# Side-chain substitutions in a minibinder against spliceosome-associated protein 62

Target, spliceosome-associated protein 62 (splicing factor 3A subunit 2) from Microsporidia: MGGRGGSKTGNAHTASEIKKHKKERSRQLLLEAYGLMDDPSLSRDSTGKYVCLLCKTKHLTEMSYVKHREGKKHKEASSAKEENQRSIPSYSVRSLVEGGRRGHGIVVNYELAEEMPQYRFVNSLEQNVEEYDESFRYLVFVCRPYENIGFKFENKEIDELSIYEDVDEETGTYTLHFYFLEAGP

Starting design, a 65-residue minibinder: MKFDIKLVKKEGHLYQFTVDGKRAYYIDHVEGGVEPIIFFDNLLDYSAEDREEIHKEMKRIVEAQ

Backbone model:
Amino acid sequence: MGGRGGSKTGNAHTASEIKKHKKERSRQLLLEAYGLMDDPSLSRDSTGKYVCLLCKTKHLTEMSYVKHREGKKHKEASSAKEENQRSIPSYSVRSLVEGGRRGHGIVVNYELAEEMPQYRFVNSLEQNVEEYDESFRYLVFVCRPYENIGFKFENKEIDELSIYEDVDEETGTYTLHFYFLEAGP
Amino acid sequence: MKFDIKLVKKEGHLYQFTVDGKRAYYIDHVEGGVEPIIFFDNLLDYSAEDREEIHKEMKRIVEAQ
Repeated sequence: MGGRGGSKTGNAHTASEIKKHKKERSRQLLLEAYGLMDDPSLSRDSTGKYVCLLCKTKHLTEMSYVKHREGKKHKEASSAKEENQRSIPSYSVRSLVEGGRRGHGIVVNYELAEEMPQYRFVNSLEQNVEEYDESFRYLVFVCRPYENIGFKFENKEIDELSIYEDVDEETGTYTLHFYFLEAGP
Repeated sequence: MKFDIKLVKKEGHLYQFTVDGKRAYYIDHVEGGVEPIIFFDNLLDYSAEDREEIHKEMKRIVEAQ
């Protein structure tokens, strides 16, 4: 008659607890090794799944997320996001004439603006895009996330009292118009 | 050939380029004596002289279209 072996069912729970601790420590080391602690695209949902906020995908494990992050879909979406953060605003330019004075009316559409638009007049010595030419002057608009757009025009004296600036926050429409000084007597 | 300048696409008057893999733009439009220009930050690693050369080359490519 063979010996009777006892069941180790009670020890299965203890072995399971040890395995869980080792798995958690391994996960922490993976997060540190792959820089996942500081990854802005990574989130956790209420069920503990790893969510890529950029691609809207869900992953059961850290390694599944890491494989996704190194894959074509994530890299293409990341590149597209960087491109879109520097969108070119649409714009319009109008010649203004009032009482014999000439000027420019400029409208820039900042519908996706993350900040208040700003403008600045820049002379040719300050610009860093093209050759210096003192006969030209620039009006530059800045509004994240858009690229900075400038408007190059003839370098005449500007009537600073004529400068009109308007921001329509509902549409994101930024309007700037001004007139040149007339030649004095 | 100091720079790798490639035209990527055109949308109306807006020309999108890459310059050594970096995105750049050229706008071929003048209205009422006003010419729009993109002031881009991703080329600040270039000297002012090099940025002028890049701008001239983009202009040459656009004019050859």

The site centred on target residues 147 to 153, where binder residues Glu35, Ile37 and Phe39 made backbone hydrogen bonds to Lys152, Gly150 and Asn148, as neighbouring strands do in a sheet. On one side, the target offered a largely hydrophobic patch of Ile88, Tyr91, Val93 and Phe151. On the other lay its loop from Gln127 to Glu131, which ended in two glutamates and met the binder's helix.

All structures and binding outcomes described here were computed predictions, and none was measured by experiment. Each mutant was made from the best design so far, called the template, and compared with it.

## The hydrophobic patch and its rim

The first mutant combined Arg23Met and Phe40Lys. In the starting binder, Arg23 in the third strand only grazed the target's Glu82, and the loop residue Phe40 only grazed Glu147. The mutant scored far below the template. It could not be placed reliably on the target, so no contacts explained the result, and neither substitution could be blamed alone.

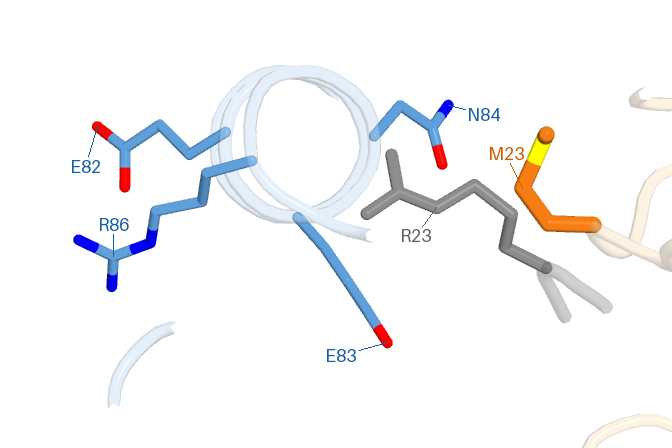
Arg23Met near target Glu82, Glu83, Asn84 and Arg86, with the old side chain in gray, the new one in orange and target residues in blue. Dashes in these pictures mark polar contacts in a single prediction; the text counts only contacts that most of the models share.

Pro36Tyr and Ile38Met altered the binder's fourth strand, the one paired with the target. Pro36 had rested on target Tyr91 and Phe151, and Ile38 on Ile88, Glu147 and Ile149. Predicted affinity was lower. Both new residues kept those partners, while Tyr36 added Val93 and the binder's Ile37 reached Glu130. Lost contacts therefore did not account for the decline, which may have reflected a poorer fit of shape.

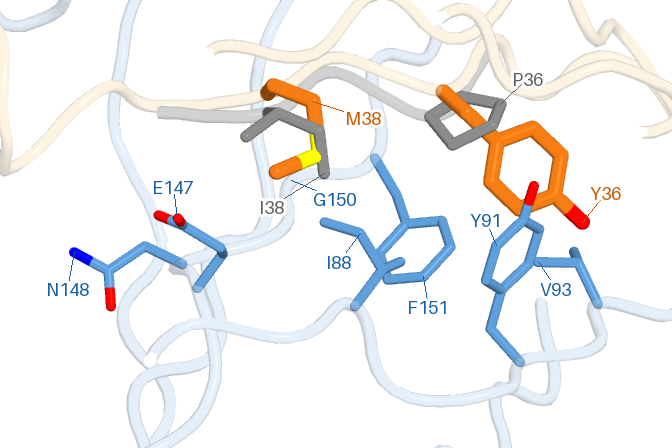
Pro36Tyr and Ile38Met with target Ile88, Tyr91, Val93, Glu147 and Phe151.

Ile27Lys replaced a third-strand residue that lightly touched the target's Tyr91. The predicted effect was strongly negative, and no dependable pose emerged. Isoleucine favors strands and tolerates burial, so a charged replacement may have disturbed the binder's own packing as well as its approach to the patch.

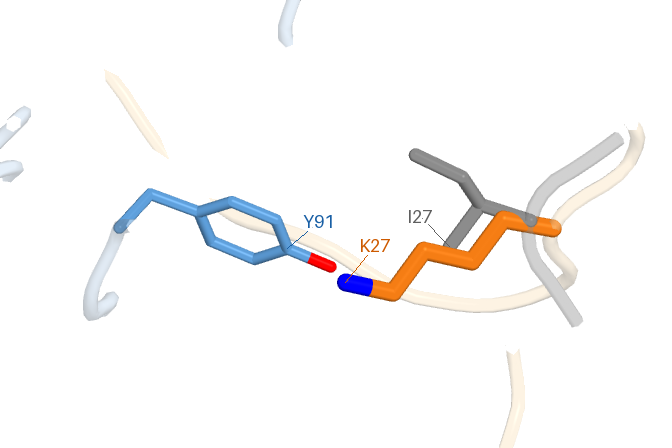
Ile27Lys beside target Tyr91, with the mutant laid onto the template's pose.

## The acidic loop and the ends of the paired strand

Lys56Gln removed a charge from the binder's helix, where Lys56 had lain against the target's Glu131 and formed a salt bridge with it. This mutant scored far below the template. Gln56 kept only marginal contact with Glu131. Because the substitution was made alone, the lost charge pairing was the likely cause: glutamine can donate hydrogen bonds but cannot offset a carboxylate's charge.

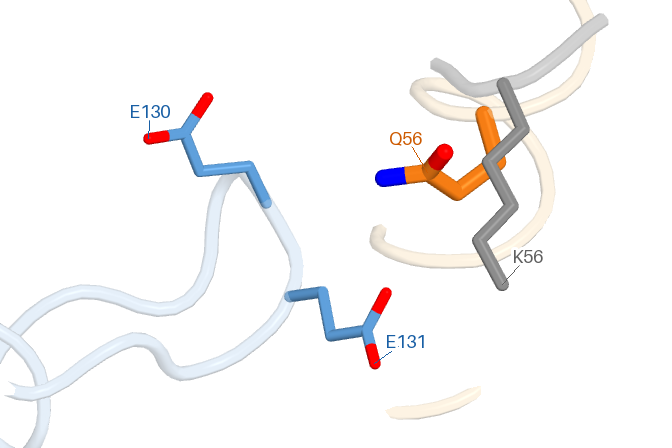
Lys56Gln with target Glu130 and Glu131.

Asp4Arg and Asp41Ser changed two binder loops. Asp4 had no consistent partner, and Asp41 just brushed the target's Asn148. Predicted affinity was higher, and the double mutant became the template. Ser41 hydrogen bonded to target Glu147, including through the backbone, whereas Arg4 only skimmed Met37 and Asp38. Elsewhere, binder Leu14 lost its packing on Ile88, and binder Tyr25 on Glu147. A small neutral hydroxyl plausibly suited Glu147 better than a carboxylate did, although the two substitutions were not tested separately.

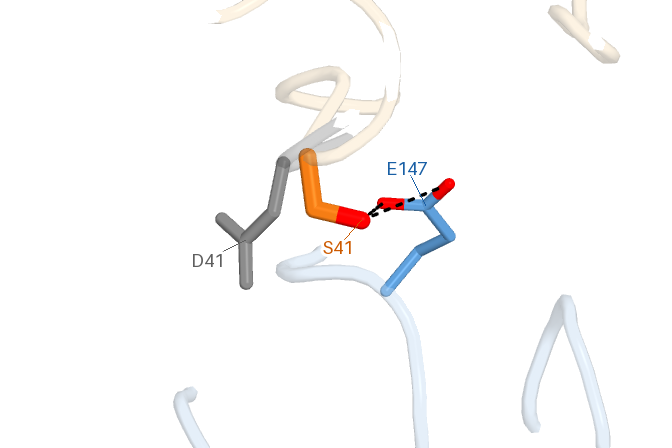
Asp41Ser beside target Glu147, with the old binder laid onto the new pose.

The next mutant carried Glu31Ile and Glu52Ile. Glu31, in a binder loop, had scarcely reached the target's Val93, and Glu52, in the helix, had leaned on Glu130. The predicted effect was positive, and both substitutions were carried forward. Ile31 packed against Val93, and Ile52 spanned Asn128 through Glu131. Binder Ile37 lost contact with Tyr138, and binder Arg51 lost its hydrogen bond to the Asn128 backbone. The gain could have come from a nonpolar partner for Val93, from less negative charge beside the acidic loop, or from both.

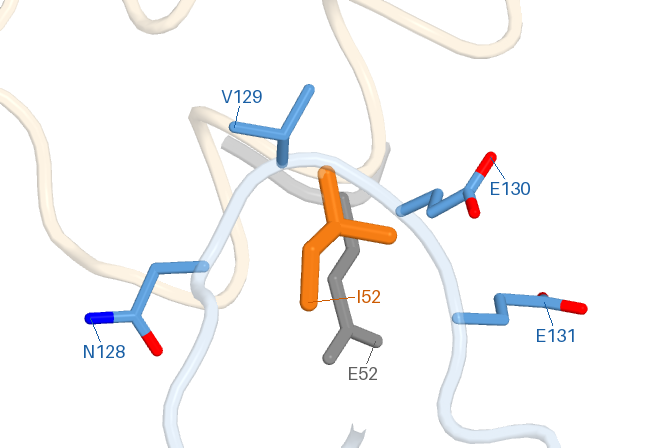
Glu52Ile with target Asn128, Val129, Glu130 and Glu131.

His55Tyr enlarged a helix residue that sat against the target's Val129. Predicted affinity was essentially unchanged, and the template was retained. Tyr55 touched both Val129 and Glu130, and binder Ile37 regained Tyr138. Either ring apparently covered this part of the loop adequately.

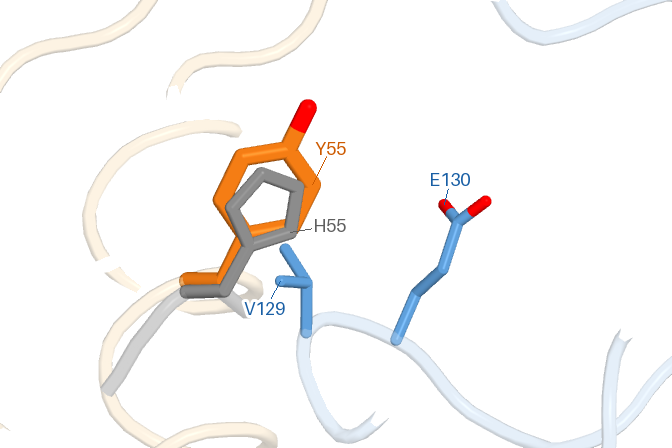
His55Tyr with target Val129 and Glu130.

## Around target Tyr91 and Glu147

Ile27Asn and His29Tyr were made together. In the template, Ile27 now packed against the target's Tyr91, which the loop residue His29 touched only lightly. The mutant scored far below the template. Asn27 hardly reached Tyr91, and Tyr29 found no stable partner. Other contacts shifted in both directions: for example, binder Arg23 gained a hydrogen bond to the Arg86 backbone, while binder Ile37 and Phe39 lost Val129 and Gln127, respectively. Taken with Ile27Lys, this suggested that position 27 needed a nonpolar side chain, though Tyr29 may have contributed.

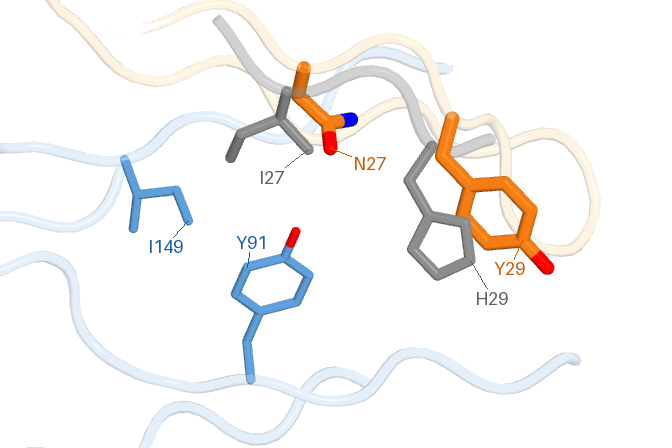
Ile27Asn and His29Tyr with target Tyr91 and Ile149.

Phe40Asn exchanged a loop aromatic, in glancing contact with the target's Glu147, for a small amide. It scored above the template and replaced it. Asn40 touched Glu147 just as lightly, and the only packing gained was that of binder Ile37 on Tyr138, so the contacts explained little. Asparagine may have suited the loop's conformation or spared it a poorly buried ring.

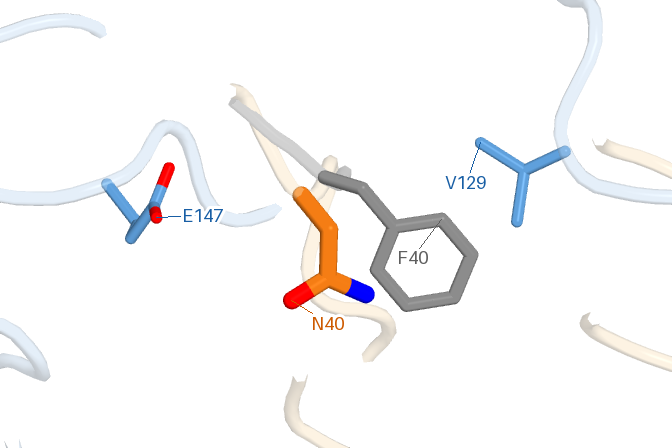
Phe40Asn with target Val129 and Glu147.

Arg23Glu and Ile38Glu introduced two acids into the binder's strands. Arg23 by now rested on target Glu83 and hydrogen bonded to Asn84, while Ile38 lay against Ile88, Glu147 and Ile149. The predicted effect was negative. Glu23 had no lasting contact, and Glu38 lost Ile149 and sat close to the like charge of Glu147. At target Tyr91, a hydrogen bond from His29 appeared and the packing of Ile27 disappeared. Repulsion from the target's glutamates was a reasonable explanation at either position.

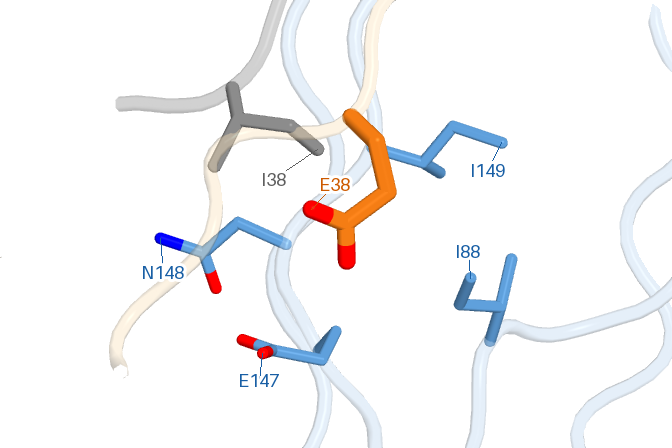
Ile38Glu with target Ile88, Glu147, Asn148 and Ile149.

Asn40Ile and Arg51Thr changed two peripheral binder residues, the first grazing target Glu147 and the second grazing Asn128 and Val129 from the helix. Predicted affinity was lower. The new side chains made the same faint contacts, but binder Ile37 no longer packed on Val129. The result was consistent with a preference for asparagine over a hydrophobic residue at position 40, although threonine, a poor helix former, could also have been responsible.

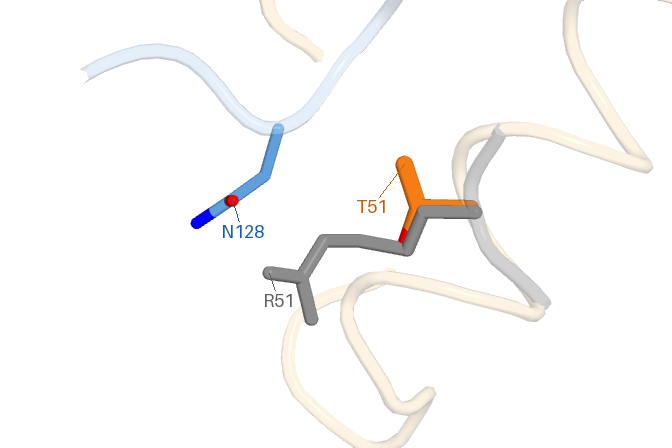
Arg51Thr beside target Asn128.

## The paired strand and its flanks

Pro36Tyr was then made alone, replacing the proline that lay on target Tyr91 and Phe151. Predicted affinity was much lower. Tyr36 kept both partners, but binder Ile38 lost Glu147 and Ile149. Binder Ile37 traded packing on Glu130 for Gly150, and Glu35 gained packing on Lys152. Both mutants containing Tyr36 had thus scored below their templates, suggesting that compact, rigid proline fitted these aromatics better than a bulky ring.

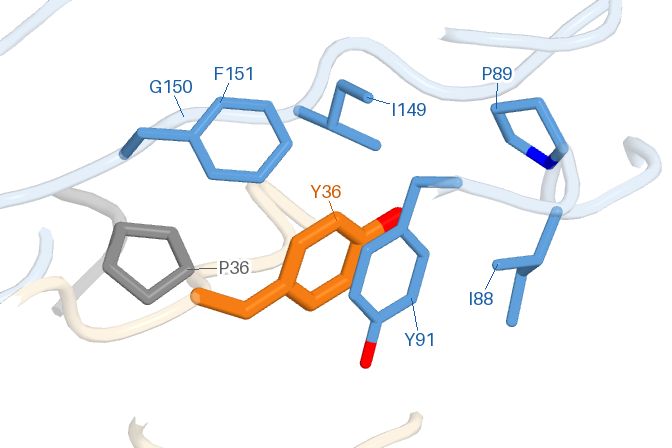
Pro36Tyr with target Ile88, Tyr91, Ile149 and Phe151.

Glu35Ser and Ile37Leu lay in the same strand. Glu35 had formed a salt bridge with target Lys152 while sitting near the like charge of Glu130, and Ile37 had contacted Val129, Glu130, Tyr138 and Lys152. The mutant scored about level with the template and was not kept. Ser35 packed on Lys152, Leu37 packed on Val129, Tyr138 and Gly150, and both preserved their backbone hydrogen bonds. Strand pairing probably mattered more than the exact side chains, and losing an attraction and a repulsion together may have evened out.

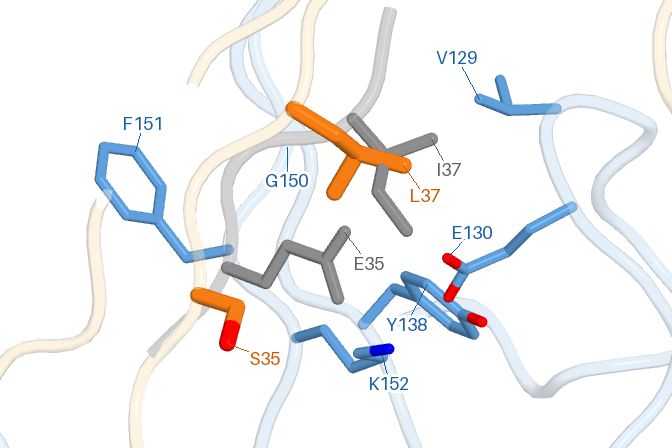
Glu35Ser and Ile37Leu with target Val129, Glu130, Tyr138, Gly150 and Lys152.

Ile31Trp enlarged the loop residue that rested on the target's Val93. The predicted effect was neutral, so isoleucine stayed. Trp31 reached Tyr91 as well as Val93, while binder Glu35 and Ile37 lost their contacts with Glu130. Extra hydrophobic bulk seemed to be tolerated here without adding anything.

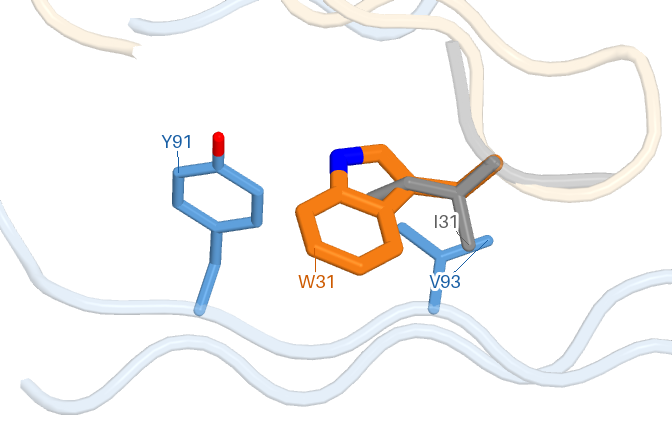
Ile31Trp with target Tyr91 and Val93.

Glu11Asp was combined with Ile52Lys. Glu11, in the binder's first strand, had only brushed target Gln85, whereas Ile52 had covered Asn128 through Glu131. Predicted affinity was about the same, and the template stood. Asp11 made no steady contact, Lys52 kept only Asn128 and Glu130, and binder Lys56 lost its packing on Glu131. Since lysine served about as well as isoleucine, any benefit at position 52 probably owed more to removing glutamate than to hydrophobic packing.

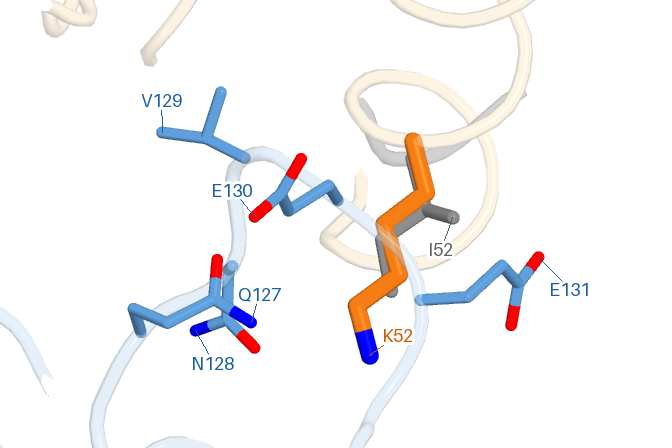
Ile52Lys with the target loop from Gln127 to Glu131.

## The interface as a whole

The best design carried Asp4Arg, Glu31Ile, Phe40Asn, Asp41Ser and Glu52Ile. It scored far above the starting design, and its interface was predicted with confidence.

Final sequence: MKFRIKLVKKEGHLYQFTVDGKRAYYIDHVIGGVEPIIFNSNLLDYSAEDRIEIHKEMKRIVEAQ

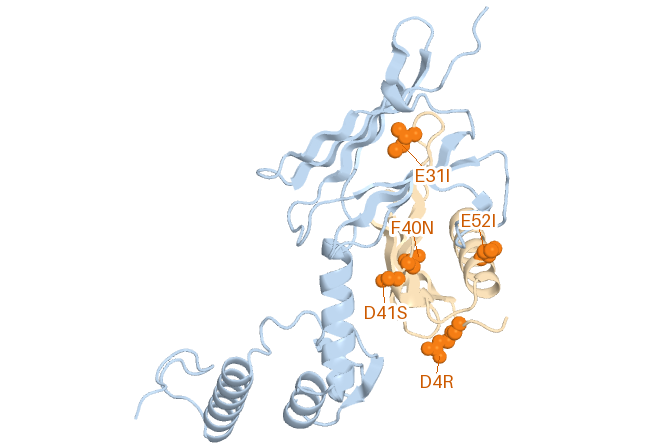
The final complex, with the target in pale blue, the binder in pale orange and side chains that differ from the start as orange spheres.

The predictions favored a binder whose residues 35 to 39 paired with the target's backbone, with nonpolar side chains at 37, 38 and 39 packing to either side. Against the hydrophobic patch, they favored proline at 36 and isoleucine at 27, accompanied by the untested Val34 and a nonpolar residue at 31. At the acidic loop, they favored Lys56 opposite target Glu131 and probably a non-acidic residue at 52, with either histidine or tyrosine at 55. Near target Glu147, the best design used small, neutral polar residues at 40 and 41.

The changes to avoid, on these predictions, were tyrosine at 36, a polar or charged residue at 27, and loss of the positive charge at 56. Replacing Arg23 or Ile38, notably with acids facing the target's glutamates, also appeared unfavorable, although that evidence came only from double mutants.